The target was a fungal N-terminal domain-containing protein from Armillaria, possibly a single domain of it. The binder was a 121-residue nanobody, and numbering ran sequentially along each chain.

Target: MAEVLGIVSSITALIQNTVTVVNYLKDVKNAPKECDELRRELEHLKICLTALKDTTQLSTPDDPWLATLQQLQDRFNELLELLDGLRTRLKAGSSRLKRMLRKIEWTMTRESVKDDLSRIERFKTLILIAVQHDHVALTLAIGGGMHDGPMDEDGEEPRVECTQQ

Starting nanobody: QVQLQESGGGLVQPGGSLRLSCAASGRTSNAFSVSWFRQAPGKEREFVAVAYLRTRKTFYADSVQGRFTVSRDDAKNTVYLQMNSLKPEDTAVYYCAIKLYDSSGYYKQYWGQGTQVTVSA

Predicted complex (target, then binder):
């Protein structure tokens, strides 16, 4: 019953959901350190996604690069679900009145935030590779991953920031 | 252009079970998620559960975790909410909602009309 969005539409959806989550995080009353950290990482994610969208706008509809970007579709859907889940938890943690007054209550655990941050970092890496039009690196990152097996437990990888700030 | 109809509500004793159905009609091929919400009298509508249609992941509000289960029948275009170990505080009108993304990447959310669940001795 689910149909996949086109890759360009998926990037737009990711940007809009990222902006929405960032705005909720800015409205958290007495924001703890992990809330601020999540907000900063999502702001960086937005910059990376915007850069990627810009590169797609330079392409013709039949550009082979757009077909290569389609390899990211499942990963982009995973990111969209992550962002949708953040929106839901932030809305569920506060009444409509508190959201209107910019007094959102923080309800996420430190463990949950650490997991989300780790996943966001991996997505930023994939997006940066895509921005650079590195077809070989992108295929390797998707198909075999930059890591074999589970690497989620405190594995610190070099992080790559988007150059378009 | 998407219509949702909930069914399966009713009166049940504490500890009992109900299964709600959410039948969708119209264009749902680009659906992203189906969610359940509930609203008790005098309270705001609150999140209950979500099913993501592509990855098949589900998430639940803390208040229902372990008692409620979402399932799907894609052939019937229907999502179910199995509610076990019902408590008086589960009394509410239950709504399903479907979220779809358009070709520009913007979403719309469509709501059903709701079905009443009452948990009372």
């Amino acid at each position: 019953m689910a149909e996949v969005l086109g890759i360009v539409s998926s990037i737009t959806a990711l940007i809009q959901n990222t902006v929405t989550v960032v705005n909720y995080l800015k409205d958290v009353k007495n924001a703890p350190k992990e809330c601020d950290e999540l907000r900063r990482e999502l702001e960086h994610l937005k910059i990376c996604l915007t850069a990627l969208k810009d590169t797609t706008q330079l392409s013709t509809p039949d550009d082979p690069w757009l077909a290569t970007l389609q390899q990211l579709q499942d990963r982009f859907n995973e990111l969209l679900e992550l962002l949708d889940g953040l929106r839901t938890r932030l809305k569920a943690g506060s009444s409509r009145l508190k959201r209107m007054l910019r007094k959102i209550e923080w309800t996420m655990t430190r463990e949950s935030v650490k997991d989300d941050l780790s996943r966001i970092e991996r997505f930023k890496t994939l997006i940066l590779i895509a921005v650079q039009h590195d077809h070989v690196a992108l295929t390797l990152a998707i198909g075999g991953g930059m890591h074999d097996g589970p690497m989620d437990e405190d594995g610190e990888e070099p992080r790559v920031e988007c150059t378009q700030q | 252009q998407v219509q949702l109809q909930e069914s399966g509500g009713g009166l049940v004793q504490p500890g009992g079970s109900l299964r709600l159905s959410c039948a969708a009609s119209g264009r749902t091929s680009n659906a992203f998620s189906v969610s359940w919400f509930r609203q008790a009298p005098g309270k705001e509508r609150e999140f209950v559960a979500v099913a993501y249609l592509r990855t098949r992941k589900t998430f639940y509000a803390d208040s229902v975790q372990g008692r409620f289960t979402v399932s799907r029948d894609d052939a019937k275009n229907t999502v179910y909410l199995q509610m076990n170990s019902l408590k008086p505080e589960d009394t509410a009108v239950y709504y399903c909602a479907i979220k779809l993304y358009d070709s520009s990447g913007y979403y719309k959310q469509y709501w059903g009309q709701g079905t009443q669940v009452t948990v009372s001795a």

The site was mostly helical. The target offered an acidic stretch at D74, E81 and D84, with nonpolar L80 and basic R87 alongside, and an N-terminal segment that included L5, A13 and N17. Nothing was measured, as all structures and outcomes came from computational prediction. Each step mutated the parent, meaning the best design so far.

## Step 1: positions 52 and 102

Were the binder to take on Y to E at position 52 and D to G at 102, the predicted result would be a large loss of binding. No reliable pose emerged. In CDR2, Y52 had packed against target E81 and D84 and hydrogen-bonded to D84, so glutamate there probably invited repulsion. D102 in CDR3 had only grazed the target. The parent was kept.

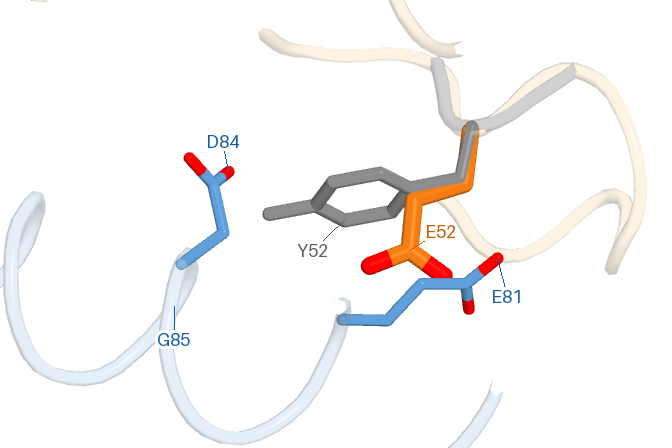
Y to E at position 52 near target E81, D84 and G85, laid onto the parent's pose, with the old side chain gray, the new one orange and target residues blue. Here and below, any dashes link polar atoms that lie close in one sampled model; the text goes by what most predictions agree on, which may be fewer bonds.

## Step 2: positions 32 and 57

Binding was evaluated for F to N at position 32 and K to Y at 57, which badly hurt predicted binding. The complex could not be modelled confidently. F32 in CDR1 had rested on target L80, E81 and D84, a surface that small, polar asparagine would likely cover poorly. Removing the binder's K57 charge near target R119 did not rescue the pair.

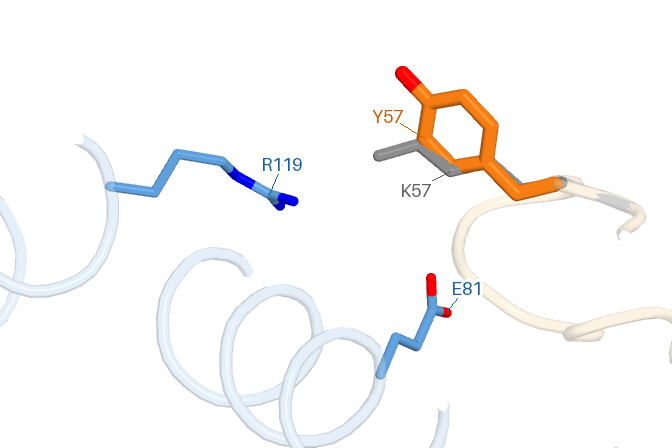
K to Y at position 57 near target E81 and R119, laid onto the parent's pose.

## Step 3: positions 32, 54, 101 and 105

Following F to Y at position 32, R to Y at 54, Y to F at 101 and G to L at 105, the complex showed severely impaired predicted binding. Its pose was uncertain. The binder's R54 had formed a salt bridge with target D74, and its Y101 had packed on target L5, A13 and L80 while hydrogen-bonding to N17. Phenylalanine lacked the hydroxyl for that bond, though no single mutation could be blamed.

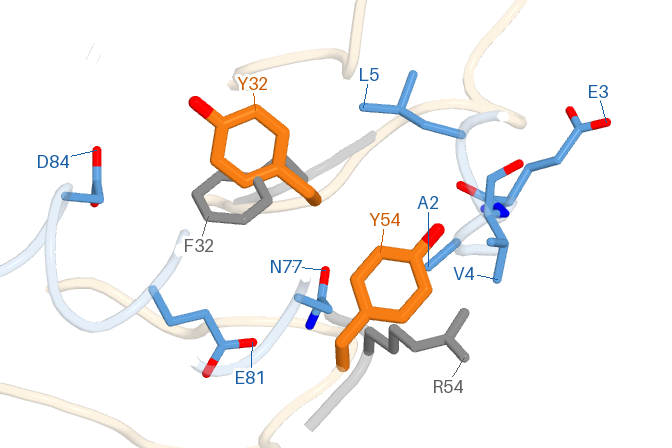
R to Y at position 54 and F to Y at 32 near target V4, N77, E81 and D84, laid onto the parent's pose.

## Step 4: positions 54 and 107

With R to T at position 54 and Y to L at 107, the expected result was a steep loss of binding. The pose shifted. The binder's T54 still touched target N77 but no longer reached D74. Its L107 gave up tyrosine's packing and hydrogen bond with target R87 for contacts with A13, L80 and Q16. Binder F32 also came off target E81 and D84, suggesting a weaker hold on the acidic stretch.

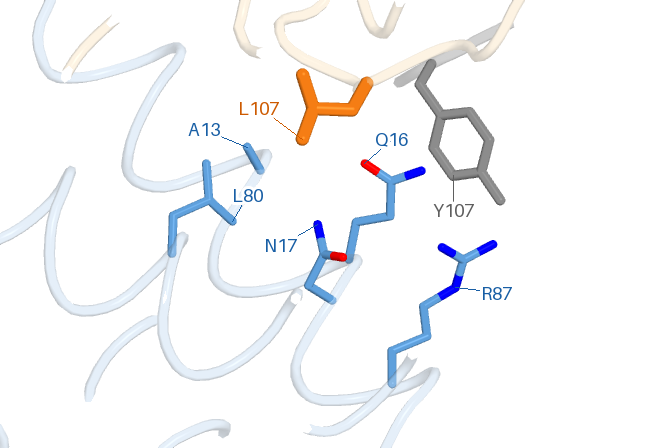
Y to L at position 107 with target A13, Q16, L80 and R87.

## Step 5: positions 29, 30, 52 and 53

The mutations S to Y at position 29, N to T at 30, Y to H at 52 and L to S at 53 greatly hurt modelled binding. No dependable pose was found. Binder S29 had made a backbone hydrogen bond with target E3, while N30 and L53 were peripheral. Histidine may have been too short to reproduce the bond from binder Y52 to target D84.

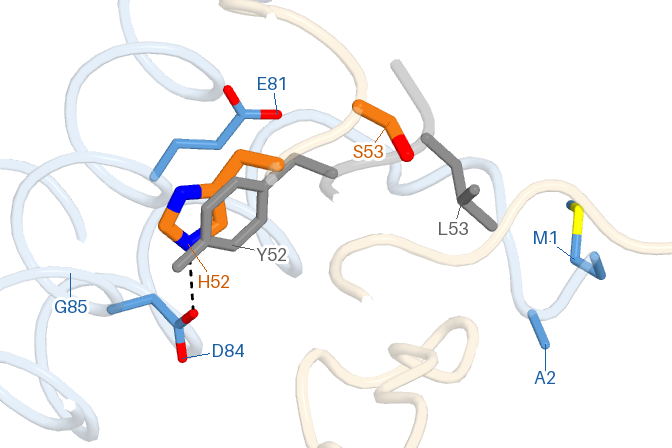
Y to H at position 52 and L to S at 53 near target A2, E81 and D84.

## Step 6: positions 29 and 101

Following S to G at position 29 and Y to R at 101, predicted binding fell sharply. The binder had no convincing placement. Glycine could in principle keep the backbone bond to target E3. The likelier problem was arginine, which brought a charge to the nonpolar patch of target L5, A13 and L80.

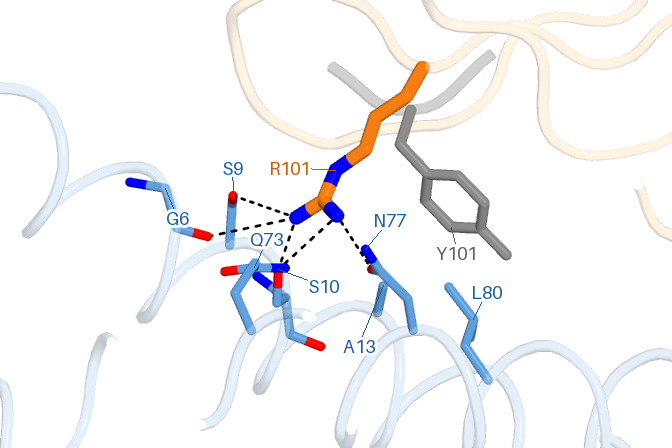
Y to R at position 101 near target S9, A13, N77 and L80.

## Step 7: positions 30, 54, 99 and 101

Were the binder to carry N to H at position 30, R to D at 54, K to W at 99 and Y to M at 101, a large loss of binding would be predicted. The pose was unresolved. Binder R54 and K99 had paired with target D74 and D84, respectively. Aspartate reversed one charge and tryptophan removed the other, plausibly a poor match for this acidic surface.

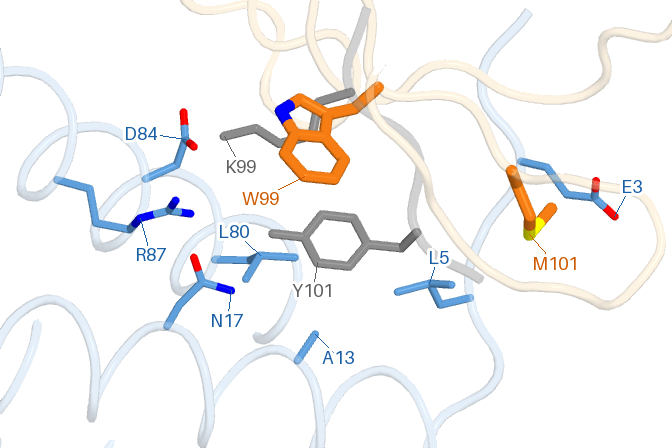
K to W at position 99 and Y to M at 101 near target N17, L80, D84 and R87, laid onto the parent's pose.

## Step 8: positions 32, 55, 101 and 107

Binding was evaluated for F to R at position 32, T to S at 55, Y to D at 101 and Y to L at 107, which hurt it greatly in the prediction. No trustworthy complex resulted. Serine could preserve the hydroxyl that binder T55 had offered target E81. However, three aromatic rings were removed, and both new charges replaced rings that had packed on target L80, which may have been costly.

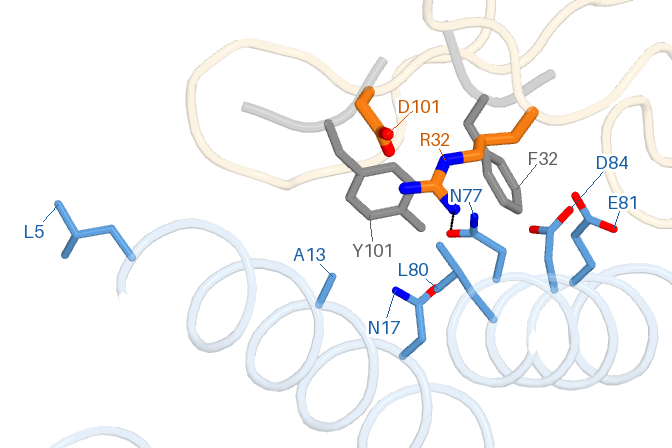
F to R at position 32 and Y to D at 101 near target A13, L80, E81 and D84.

## Step 9: positions 29, 53, 99 and 106

Following S to F at position 29, L to V at 53, K to H at 99 and Y to E at 106, computed binding was much impaired. The pose remained unclear. Mostly neutral histidine was unlikely to sustain the salt bridge from binder K99 to target D84. Binder Y106 had packed on target T12 and Q16, but its share of the loss was unknown. The starting design remained the parent.

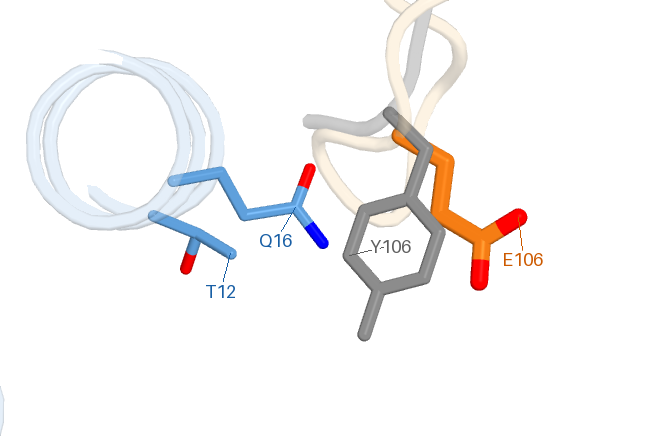
Y to E at position 106 near target T12 and Q16.

## Step 10: positions 31, 32, 52 and 99

With A to T at position 31, F to I at 32, Y to G at 52 and K to R at 99, the predicted result was a major loss of binding. No pose could be trusted. Arginine preserved the charge facing target D84, but the binder lost both rings that had packed on target E81 and D84, probably leaving that surface poorly covered.

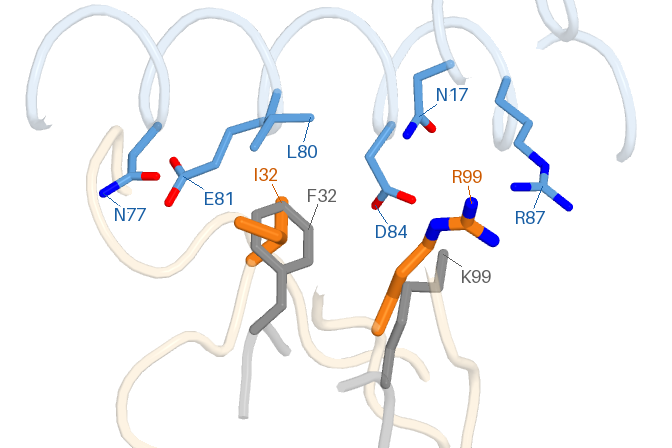
F to I at position 32 and K to R at 99 near target L80, E81, D84 and R87.

## Step 11: positions 31, 54, 106 and 107

The mutations A to S at position 31, R to S at 54, Y to E at 106 and Y to R at 107 helped predicted binding. In a shifted pose, binder R107 formed a salt bridge with target D84 and packed on R87 despite their like charges. Binder S54 left target D74 and hydrogen-bonded to E81, while S31 and E106 made no lasting contact. Binder Y52 gained packing on target G85, and framework F47 reached target A92.

A firmer hold on the acidic helix may have outweighed the lost contacts, though no mutation was isolated. All four were carried into the new parent.

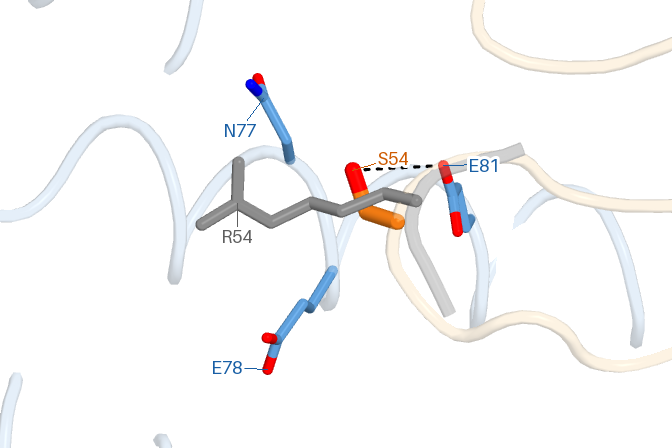
R to S at position 54 near target N77, E78 and E81, with the old binder laid onto the new pose.

## Step 12: positions 33 and 54

Following S to L at position 33 and S to K at 54, the complex showed heavily impaired predicted binding. Binder K54 gained a salt bridge with target D74 and packed on N77, E78 and E81, while L33, like the serine, only brushed target D84. However, the pose moved, parting binder F47 from target A92 and bringing binder K99 near the like charge of target R87. An added salt bridge did not guarantee a gain, and the parent stood.

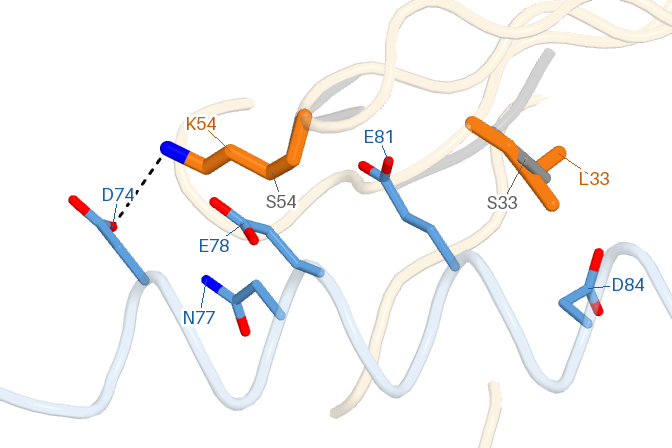
S to K at position 54 and S to L at 33 near target D74, E78, E81 and D84.

## Step 13: positions 34 and 54

Were the binder to take on V to M at position 34 and S to R at 54, the predicted result would be an improvement in binding. The restored R54 packed on target N77 and E81 and kept the backbone hydrogen bond to E81, without its original bridge to D74. Its long side chain may have filled this space better than serine. Neither residue at binder position 34 made steady target contact, but an indirect effect was possible. Both mutations were carried forward.

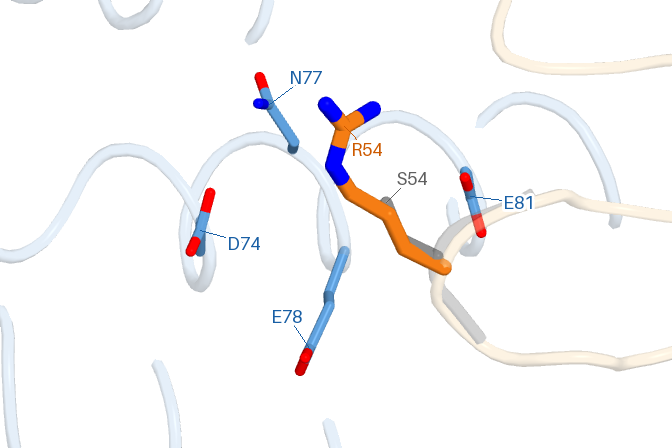
S to R at position 54 near target D74, N77, E78 and E81.

## Step 14: positions 30, 32, 55 and 59

Binding was evaluated for N to I at position 30, F to V at 32, T to I at 55 and F to W at 59, which hurt predicted binding. Binder V32 and W59 kept their predecessors' packing partners, and I30 only skimmed target V4. Binder I55 lost threonine's side-chain hydrogen bond to target E81, and L53 lost its backbone bond to the same residue. These losses may have outweighed new contacts, including a salt bridge from binder R54 to target E81. The parent was retained.

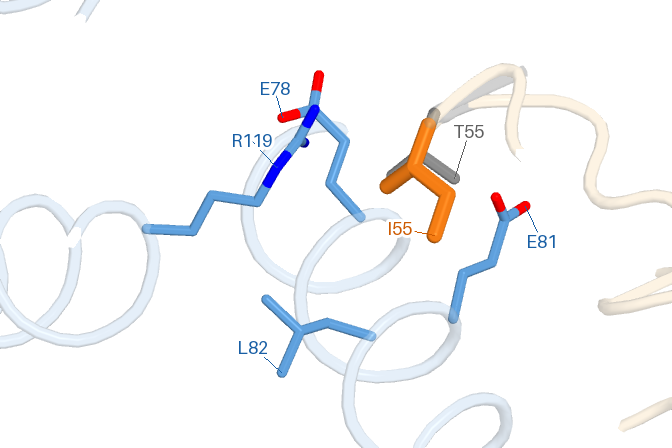
T to I at position 55 near target E78, E81, L82 and R119.

## Step 15: positions 59 and 107

Following F to I at position 59 and R to H at 107, modelled binding was greatly impaired. Binder I59 scarcely reached target G85 and R89, where the phenyl ring had packed. Binder H107 had no stable contact, forfeiting the salt bridge to target D84. Binder Y52 also slipped off target G85. Both replacements seemed too short for their partners, and neither was kept.

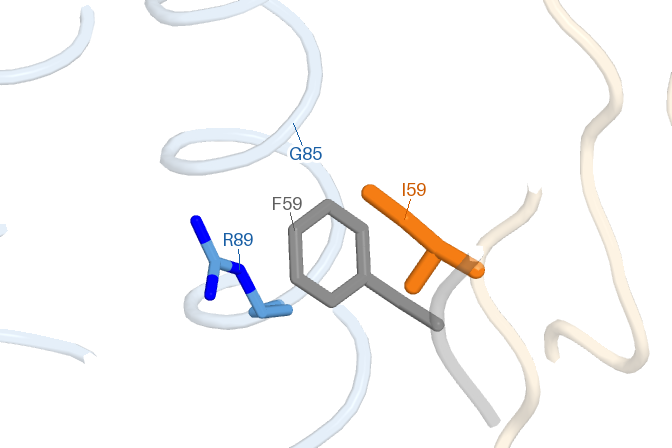
F to I at position 59 near target G85 and R89.

## What the predictions favored

The best design came from step 13, with a confidently modelled interface and far better predicted binding than the start. It carried A to S at position 31, V to M at 34, Y to E at 106 and Y to R at 107.

Final nanobody: QVQLQESGGGLVQPGGSLRLSCAASGRTSNSFSMSWFRQAPGKEREFVAVAYLRTRKTFYADSVQGRFTVSRDDAKNTVYLQMNSLKPEDTAVYYCAIKLYDSSGERKQYWGQGTQVTVSA

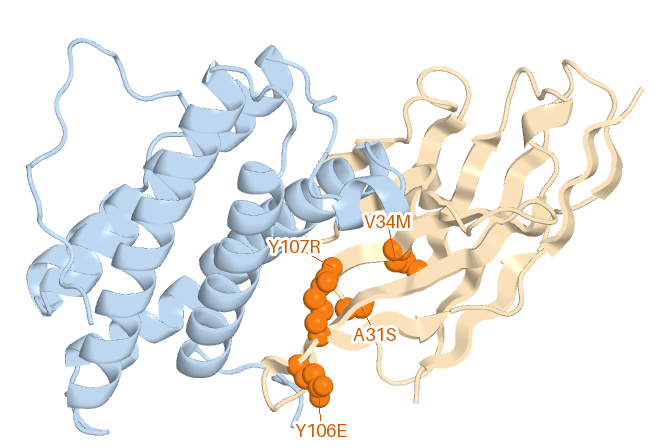
The final complex, with the target pale blue, the binder pale orange and side chains that differ from the start as orange spheres.

The predictions favored a binder centered on target E81 and D84. Positive K99 and R107 paired with D84, while the binder's T55 hydroxyl and the backbone of its positions 53 to 55 hydrogen-bonded to E81. Arginine suited binder position 54, where it packed on target N77 and E81.

Aromatic side chains supplied much of the remaining interface. Binder F32 and Y52 covered target E81 and D84, F59 lay on target G85 and R89, and F47 on target T88 and A92. Binder Y101 covered target L5, A13 and L80 and hydrogen-bonded to N17.

The predictions argued against acidic side chains facing the acidic stretch, replacing the rings at binder positions 32, 52, 59 or 101, and removing the charges facing target D84. Because mutations always came in groups, these preferences remained inferences.